Designing a minibinder against a DUF427 domain-containing protein

Target, a DUF427 domain-containing protein: MKKENVKDYPLPPKVEKVNKEVRIIFNEVEIARSSDAIRILQKNLLPVYYISKKDIKMQYLKKTERHTTCEYKGVADYFNIEVNGKTAENAAFYYPNPKKGFEGIENYISFYPAKMDACYVGNEKVDSKIGLFTGEWATSEVEIPERLKR

Starting binder: NIDEIREFVEDYLDEKGYELTYEELVNELAKLIKEEFGIEVDLSEAIEDVESLSELKVRILDVFEEIVENQ

Predicted complex (target, then binder):
């Protein structure tokens, strides 16, 4: 099967529908399950997956005061994930006021795979040992870029 | 604390990313990281062939992932 290469991804980034079910597991709870997911493709980066808010158990997400800025998407706001007494700090983020061209991501949330117990794209578990700090999602569909090979 | 380093890098780039060249950013950041965390880091390779600030951020964070993994 032919793998995607991140060097072929566009700049500015592209928002793309995901045709597979995406699931998030934390502390033995499935906090999200969606067939309405998107991913963002940016040149030289592994894809970042986003899940529609309607498919997330939002009672487990607690907004924090953290924010970061993307030159393309705008300002991201962050959530802690709190499930049954366990907390993953600033483990999810979204863009409440996305910049022009990215309006479609407003109601979608991304999760750091390294801070979850599991993230799935279809039947494949995301390799959470890649992209620890960056929130990039490593799956077999995409060739791992050289900067992430250890 | 790894999360503290990541957040420090992210905060620095949010504040200075549009004010400095990529070379100036990584040189100043390496200095600040040493002052704040006692870590000596070489970030010069992070700027090679980088096409955006968000890519630069990822490249910088990759360096710290490697340091943590090798310590």
């Amino acid at each position: 099967m032919k793998k995607e290469n991140v060097k072929d991804y566009p700049l500015p980034p592209k928002v793309e529908k995901v045709n597979k079910e995406v699931r998030i597991i934390f502390n033995e709870v499935e906090i999200a399950r969606s067939s309405d997911a998107i991913r963002i493709l940016q040149k030289n980066l592994l894809p970042v997956y986003y899940i529609s808010k309607k498919d997330i158990k939002m009672q487990y997400l607690k907004k924090t005061e953290r924010h970061t800025t993307c030159e393309y998407k705008g300002v991201a706001d962050y959530f802690n994930i709190e499930v049954n007494g366990k907390t993953a700090e600033n483990a999810a983020f979204y863009y409440p006021n996305p910049k022009k061209g990215f309006e479609g991501i407003e109601n979608y949330i991304s999760f750091y795979p390294a801070k979850m117990d599991a993230c799935y794209v279809g039947n494949e578990k995301v390799d959470s040992k890649i992209g620890l700090f960056t929130g990039e999602w490593a799956t077999s569909e995409v060739e791992i870029p050289e900067r992430l090979k250890r | 604390n790894i999360d503290e380093i990541r957040e420090f890098v992210e905060d620095y780039l949010d504040e200075k990313g549009y004010e400095l060249t990529y070379e100036e950013l990584v040189n100043e950041l390496a200095k600040l990281i040493k002052e704040e965390f006692g870590i000596e880091v070489d970030l010069s390779e992070a700027i090679e062939d980088v096409e955006s600030l968000s890519e630069l951020k990822v490249r910088i964070l990759d360096v710290f992932e490697e340091i943590v993994e090798n310590q």

All structures and outcomes here come from computational predictions of the binding interface, not from measurements.

(1) Q: Do L61Y, D62Y and E65Y, in the binder's helix 3, raise predicted binding? A: They don't; they lower it. The tyrosines still reach the target, and Y62 hydrogen bonds to its G131 backbone, but the salt bridges from binder D62 and E65 to target R147 and R150 disappear. Aromatic rings may be poor substitutes for acids beside these arginines. The template, meaning the best design so far and the basis of each new candidate, remains the starting binder.

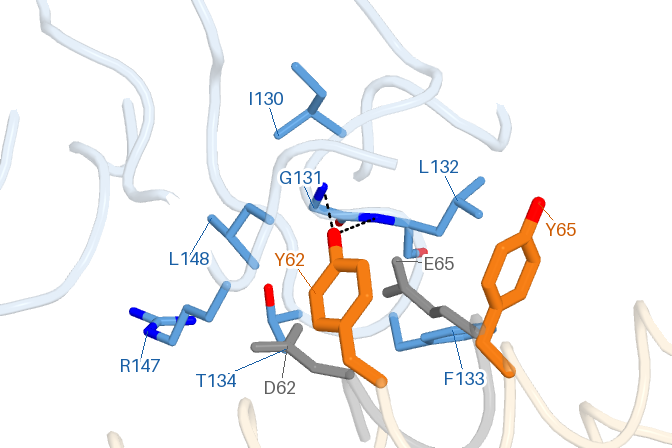
Binder replacements E65Y and D62Y, old side chains gray and new ones orange, with target G131, L132, F133, R147 and L148 in blue. Each close-up shows one of several predicted models, with close polar atoms joined by dashes; the description keeps to bonds found in a majority of the models.

(2) Q: True or false: I2M, in helix 1, weakens predicted binding. A: False; it barely shifts. Isoleucine and methionine both rest against target F133, so either hydrophobic side chain seems to serve. The template keeps I2.

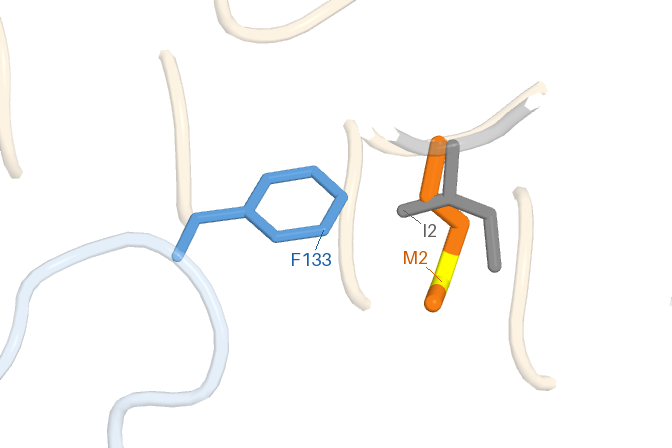
Binder replacement I2M beside target F133.

(3) Q: With S54L and V58N in helix 3, is predicted binding increased, decreased or unchanged? A: Greatly decreased, and the candidate cannot be placed reliably on the target. In the template, S54 hydrogen bonds to target Q42 and E71, while V58 lies against target L45 and T134. Removing a bonding hydroxyl could hurt, as could putting a polar amide on a hydrophobic contact, but their effects cannot be separated.

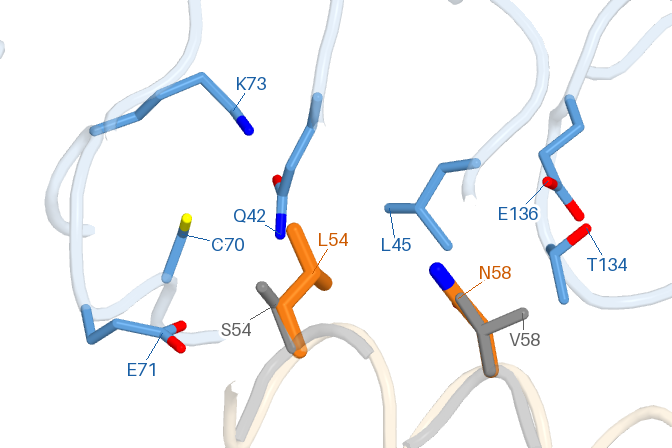
Binder replacements S54L and V58N, laid onto the template's pose, with target Q42, L45, E71 and T134.

(4) Q: Is D11S, in helix 1, likely to harm binding? A: Yes, it is predicted to be harmful. Binder D11 forms a salt bridge with target R66, whereas the short, neutral serine hardly reaches it. As this is the only replacement, the missing charge pair is the probable cause.

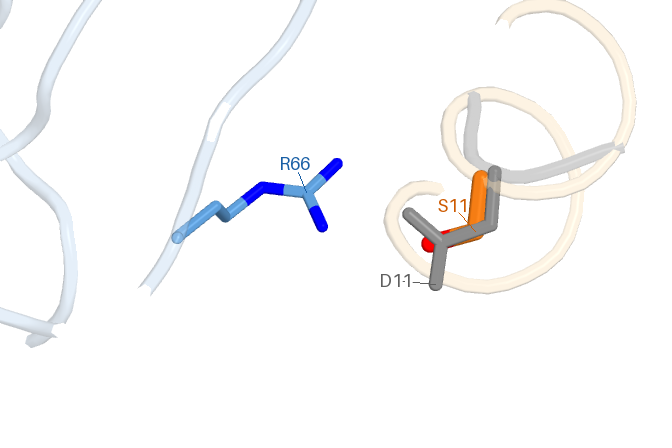
Binder replacement D11S beside target R66.

(5) Q: What is the expected affinity change for E7D in helix 1 with V58E in helix 3? A: A large decrease, with no dependable bound arrangement. In the template, E7 leans on target R66 and V58 on target L45 and T134. Aspartate shortens the first side chain, and glutamate brings charge against a leucine. Together with candidate 3, this suggests that binder position 58 prefers a nonpolar residue, though neither candidate changes it alone.

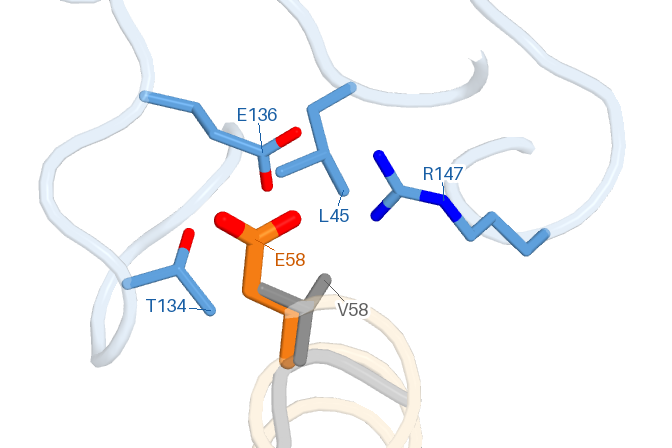
Binder replacement V58E, laid onto the template's pose, with target L45, T134, E136 and R147.

(6) Q: Could you tell me whether E10K, in helix 1, loses or gains affinity relative to the template? A: It loses a great deal of predicted affinity. Binder E10 pairs with target R66 and touches target T68. Lysine trades both contacts for a hydrogen bond to target Y112, while binder K57 gains one to the target's T69 backbone. These apparently cannot make up for reversing a charge next to an arginine.

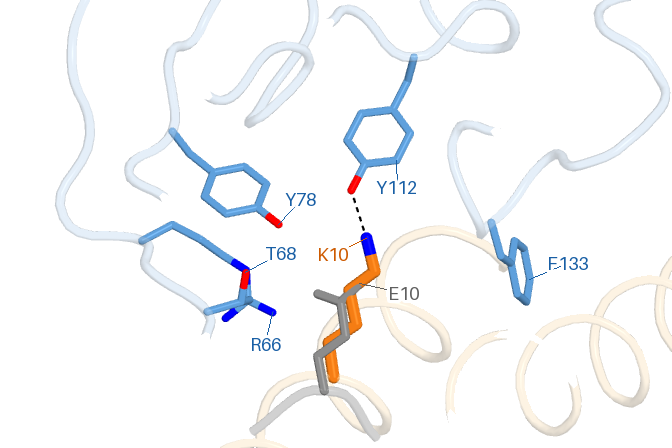
Binder replacement E10K with target R66, T68 and Y112.

(7) Q: Do E7L in helix 1 and E55A and L61I in helix 3 raise predicted binding? A: They don't; they lower it sharply, leaving the binder's placement uncertain. Alanine cannot keep the hydrogen bond from binder E55 to target N44. The other replacements reshape side chains that meet target R66 (binder E7) and target F133 and T134 (binder L61). Any of the three could contribute.

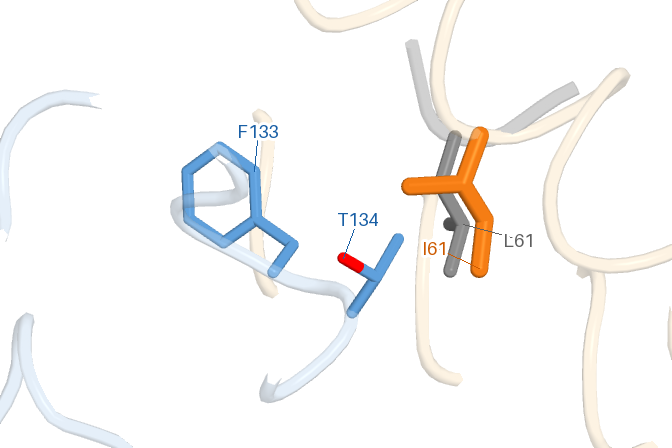
Binder replacement L61I with target F133 and T134.

(8) Q: True or false: D11I and Y18W in helix 1, with S52Q in the loop before helix 3, weaken predicted binding. A: True, and by a wide margin. Binder W18 touches target E71 as the tyrosine does, and Q52 reaches further than serine, adding target L11 and K43 to its contacts with Q42 and Y72. Binder I11, however, gives up the salt bridge to target R66. Candidate 4 suggests that this loss explains part of the drop.

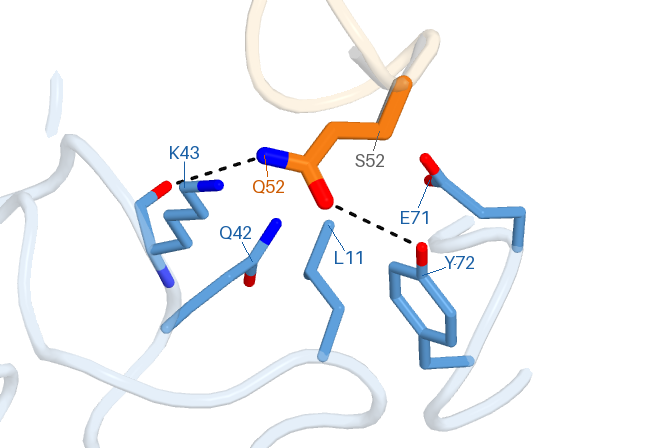
Binder replacement S52Q with target L11, Q42, K43 and Y72.

(9) Q: With E69L, near the binder's end in helix 3, is predicted binding increased, decreased or unchanged? A: Increased. Glutamate only grazes target R150, while leucine settles against it, plausibly using the nonpolar stretch of the arginine side chain. Binder K57 gains a hydrogen bond to the target's T69 backbone, and binder E65 exchanges its contacts with target F133 for a bond to the G131 backbone. E69L enters the template.

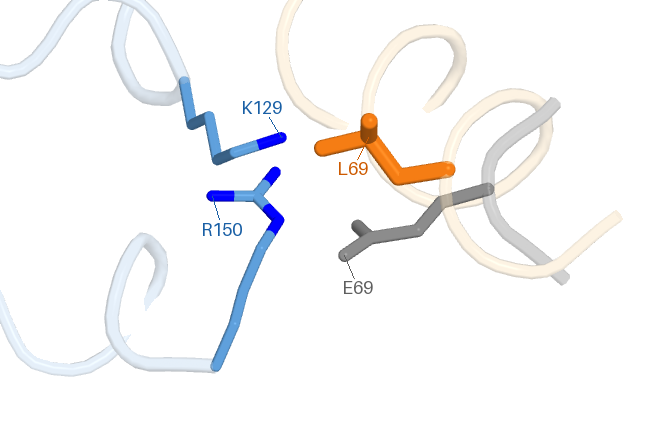
Binder replacement E69L with target K129 and R150.

(10) Q: Is L69F, at the same position, likely to harm binding? A: No, it is predicted to be about neutral. Phenylalanine lies against target R150 just as leucine does, and the larger ring brings no evident benefit. The template keeps L69.

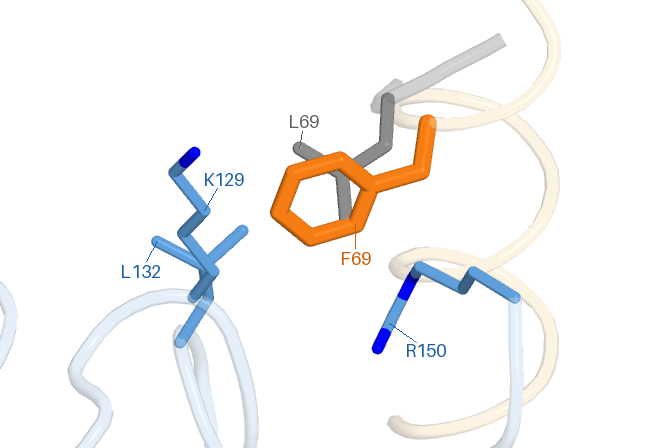
Binder replacement L69F with target K129, L132 and R150.

(11) Q: What is the expected affinity change for E10I in helix 1 with V58T in helix 3? A: A large decrease. Binder I10 still touches target R66 but cannot form a salt bridge, and the bridge from binder D3 to target K115 also goes. Binder T58 keeps valine's contacts with target L45 and T134 while adding a polar hydroxyl. Given candidate 6, the missing acid is a likely cause, though threonine may add to the cost.

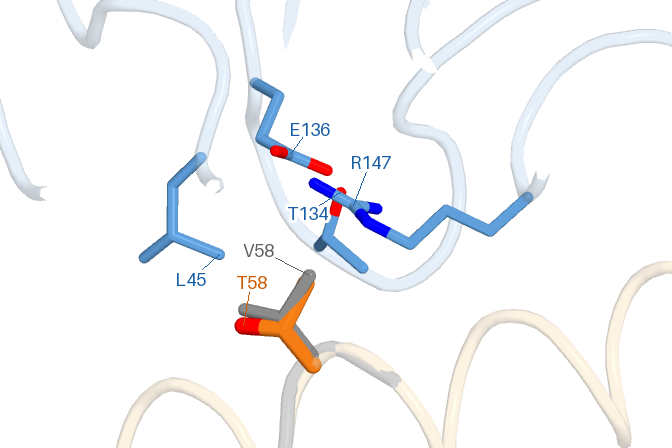
Binder replacement V58T with target L45, T134, E136 and R147.

(12) Q: Does a candidate with D14E in helix 1 and E55D and K57R in helix 3 lose or gain affinity? A: It loses heavily in the prediction, and no trustworthy pose emerges. In the template, D14 and K57 hydrogen bond to the target's T69 backbone, and E55 to target N44. All three replacements preserve charge, so side-chain length or shape probably matters at one or more of these positions.

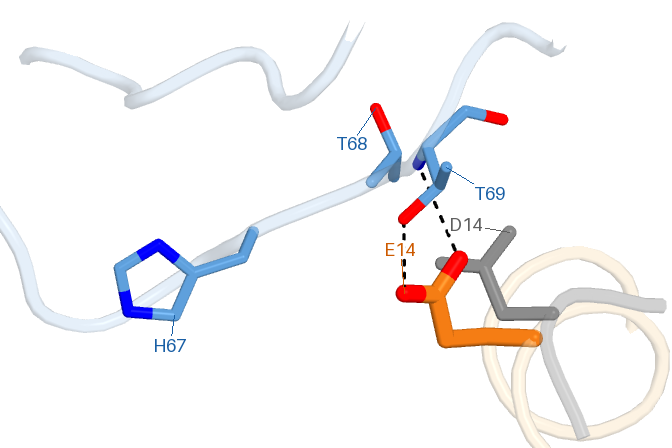
Binder replacement D14E with target H67, T68 and T69.

(13) Q: Do S52T in the loop and V68Y in helix 3 raise predicted binding? A: They do. Binder T52 gives up serine's hydrogen bond to target Q42 but touches target L11 as well as Y72. Binder Y68 lies against target L132 and F133, where valine only brushes F133, and binder I5 and E65 also gain contact with that ring. Better coverage of nonpolar surface may explain the gain, although neither replacement is tested alone. Both join the template.

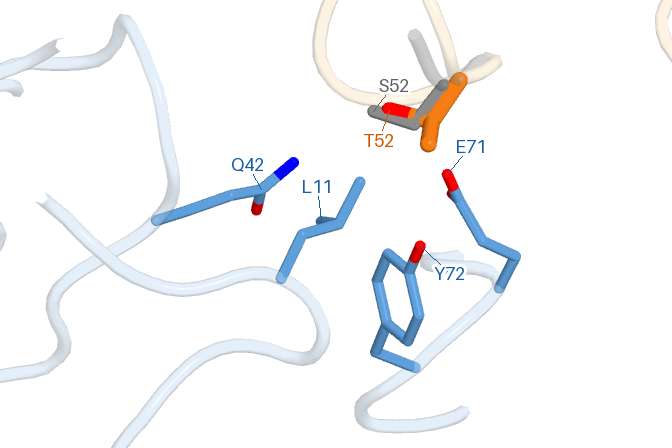
Binder replacement S52T with target L11, Q42 and Y72.

(14) Q: True or false: I5V and E7S, in helix 1, weaken predicted binding. A: True, it becomes weaker. Binder V5 loses isoleucine's contact with target F133. In this template E7 rests on target R66 and hydrogen bonds to target N90, whereas serine retains only a glancing contact with R66. Both shorter side chains seem to lack reach, and a new bond from binder R6 to target Y112 does not make up the difference.

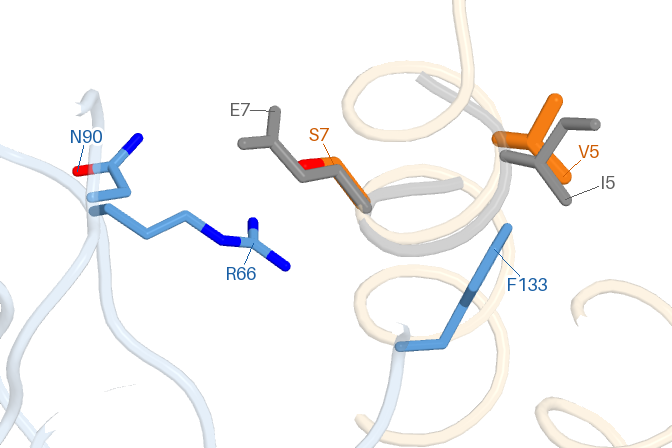
Binder replacements E7S and I5V with target R66, N90 and F133.

(15) Q: With D14S in helix 1 and E65D in helix 3, is predicted binding increased, decreased or unchanged? A: Greatly decreased. Binder S14 keeps the hydrogen bond to the target's T69 backbone but no longer fits closely against T68 and T69. Binder D65 still touches target L132 and F133, yet loses glutamate's bonds to the G131 and L132 backbone and its salt bridge with R150. Shortening may be costly at either position.

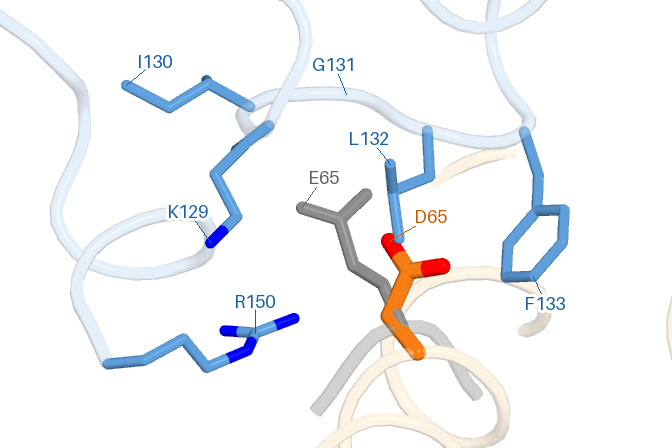
Binder replacement E65D with target G131, L132, F133 and R150.

(16) Q: Are R6V, E7Y and Y18K, all in helix 1, likely to harm binding? A: No, they are predicted to be beneficial. Binder V6 keeps the contact with target F133 while removing a positive charge near target K115. Binder Y7 preserves the contact with target R66 and the hydrogen bond to N90, and now also lies against N90. Binder K18 makes no lasting contact, but Y18 was only skimming target E71. Less repulsion and a closer fit may outweigh the losses elsewhere, which include binder D3's bridge to target K115 and binder I5's contact with target F133. All three replacements enter the template.

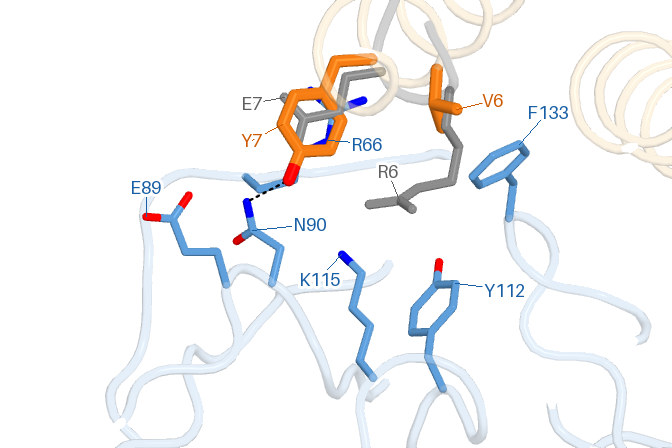
Binder replacements E7Y and R6V with target R66, N90, K115 and F133.

(17) Q: What is the expected affinity change for F64L in helix 3? A: None to speak of. Leucine sits against target F133, which the binder's phenylalanine scarcely reaches. The contacts do not explain why this brings no gain, and the template keeps F64.

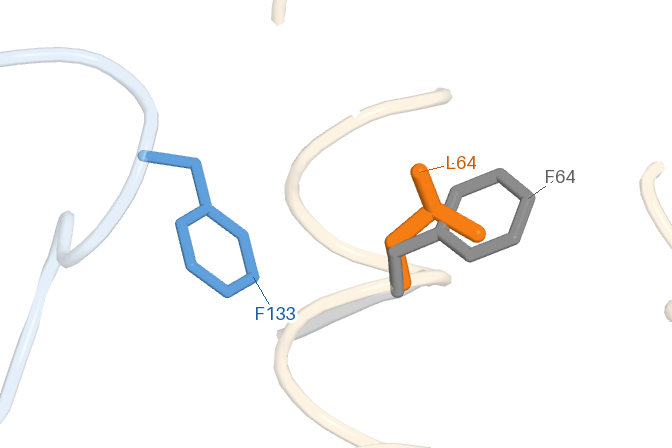
Binder replacement F64L beside target F133.

The best design overall is candidate 16, carrying R6V, E7Y, Y18K, S52T, V68Y and E69L. Its interface is modelled with confidence, and it is predicted to bind far better than the starting binder.

Final binder: NIDEIVYFVEDYLDEKGKELTYEELVNELAKLIKEEFGIEVDLSEAIEDVETLSELKVRILDVFEEIYLNQ

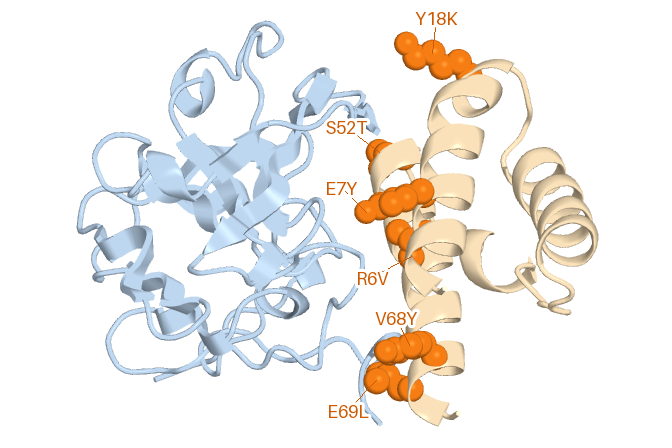
The whole final complex, with the target pale blue, the binder pale orange and the side chains that differ from the start as orange spheres.

Along the binder's helix 1, the predictions favor acids at positions 10 and 11, facing target R66, a preference supported by a single replacement at each. The best design also has D14 against target T68 and T69, and a side chain at position 7 long enough to reach target R66 and N90.

In the loop and helix 3, the favored design places T52 against target L11 and Y72. It hydrogen bonds through S54 to target Q42 and E71, through E55 to target N44, and through K57 to the target's T69 backbone. Binder V58 supplies a nonpolar contact for target L45 and T134, while binder D62 and E65 pair with target R147 and R150. Around target L132 and F133, the predictions favor hydrophobic or aromatic side chains, here binder I2, V6, L61, Y68 and L69. Methionine at position 2 and phenylalanine at 69 do about as well.

The predictions argue against removing or reversing the charges that face target R66. With less certainty, because these replacements come in groups, they also disfavor polar residues at binder position 58, a bulky hydrophobe at 54, tyrosines in place of the acids at 62 and 65, and altered side-chain lengths at 14, 55, 57 and 65, even when the charge stays the same.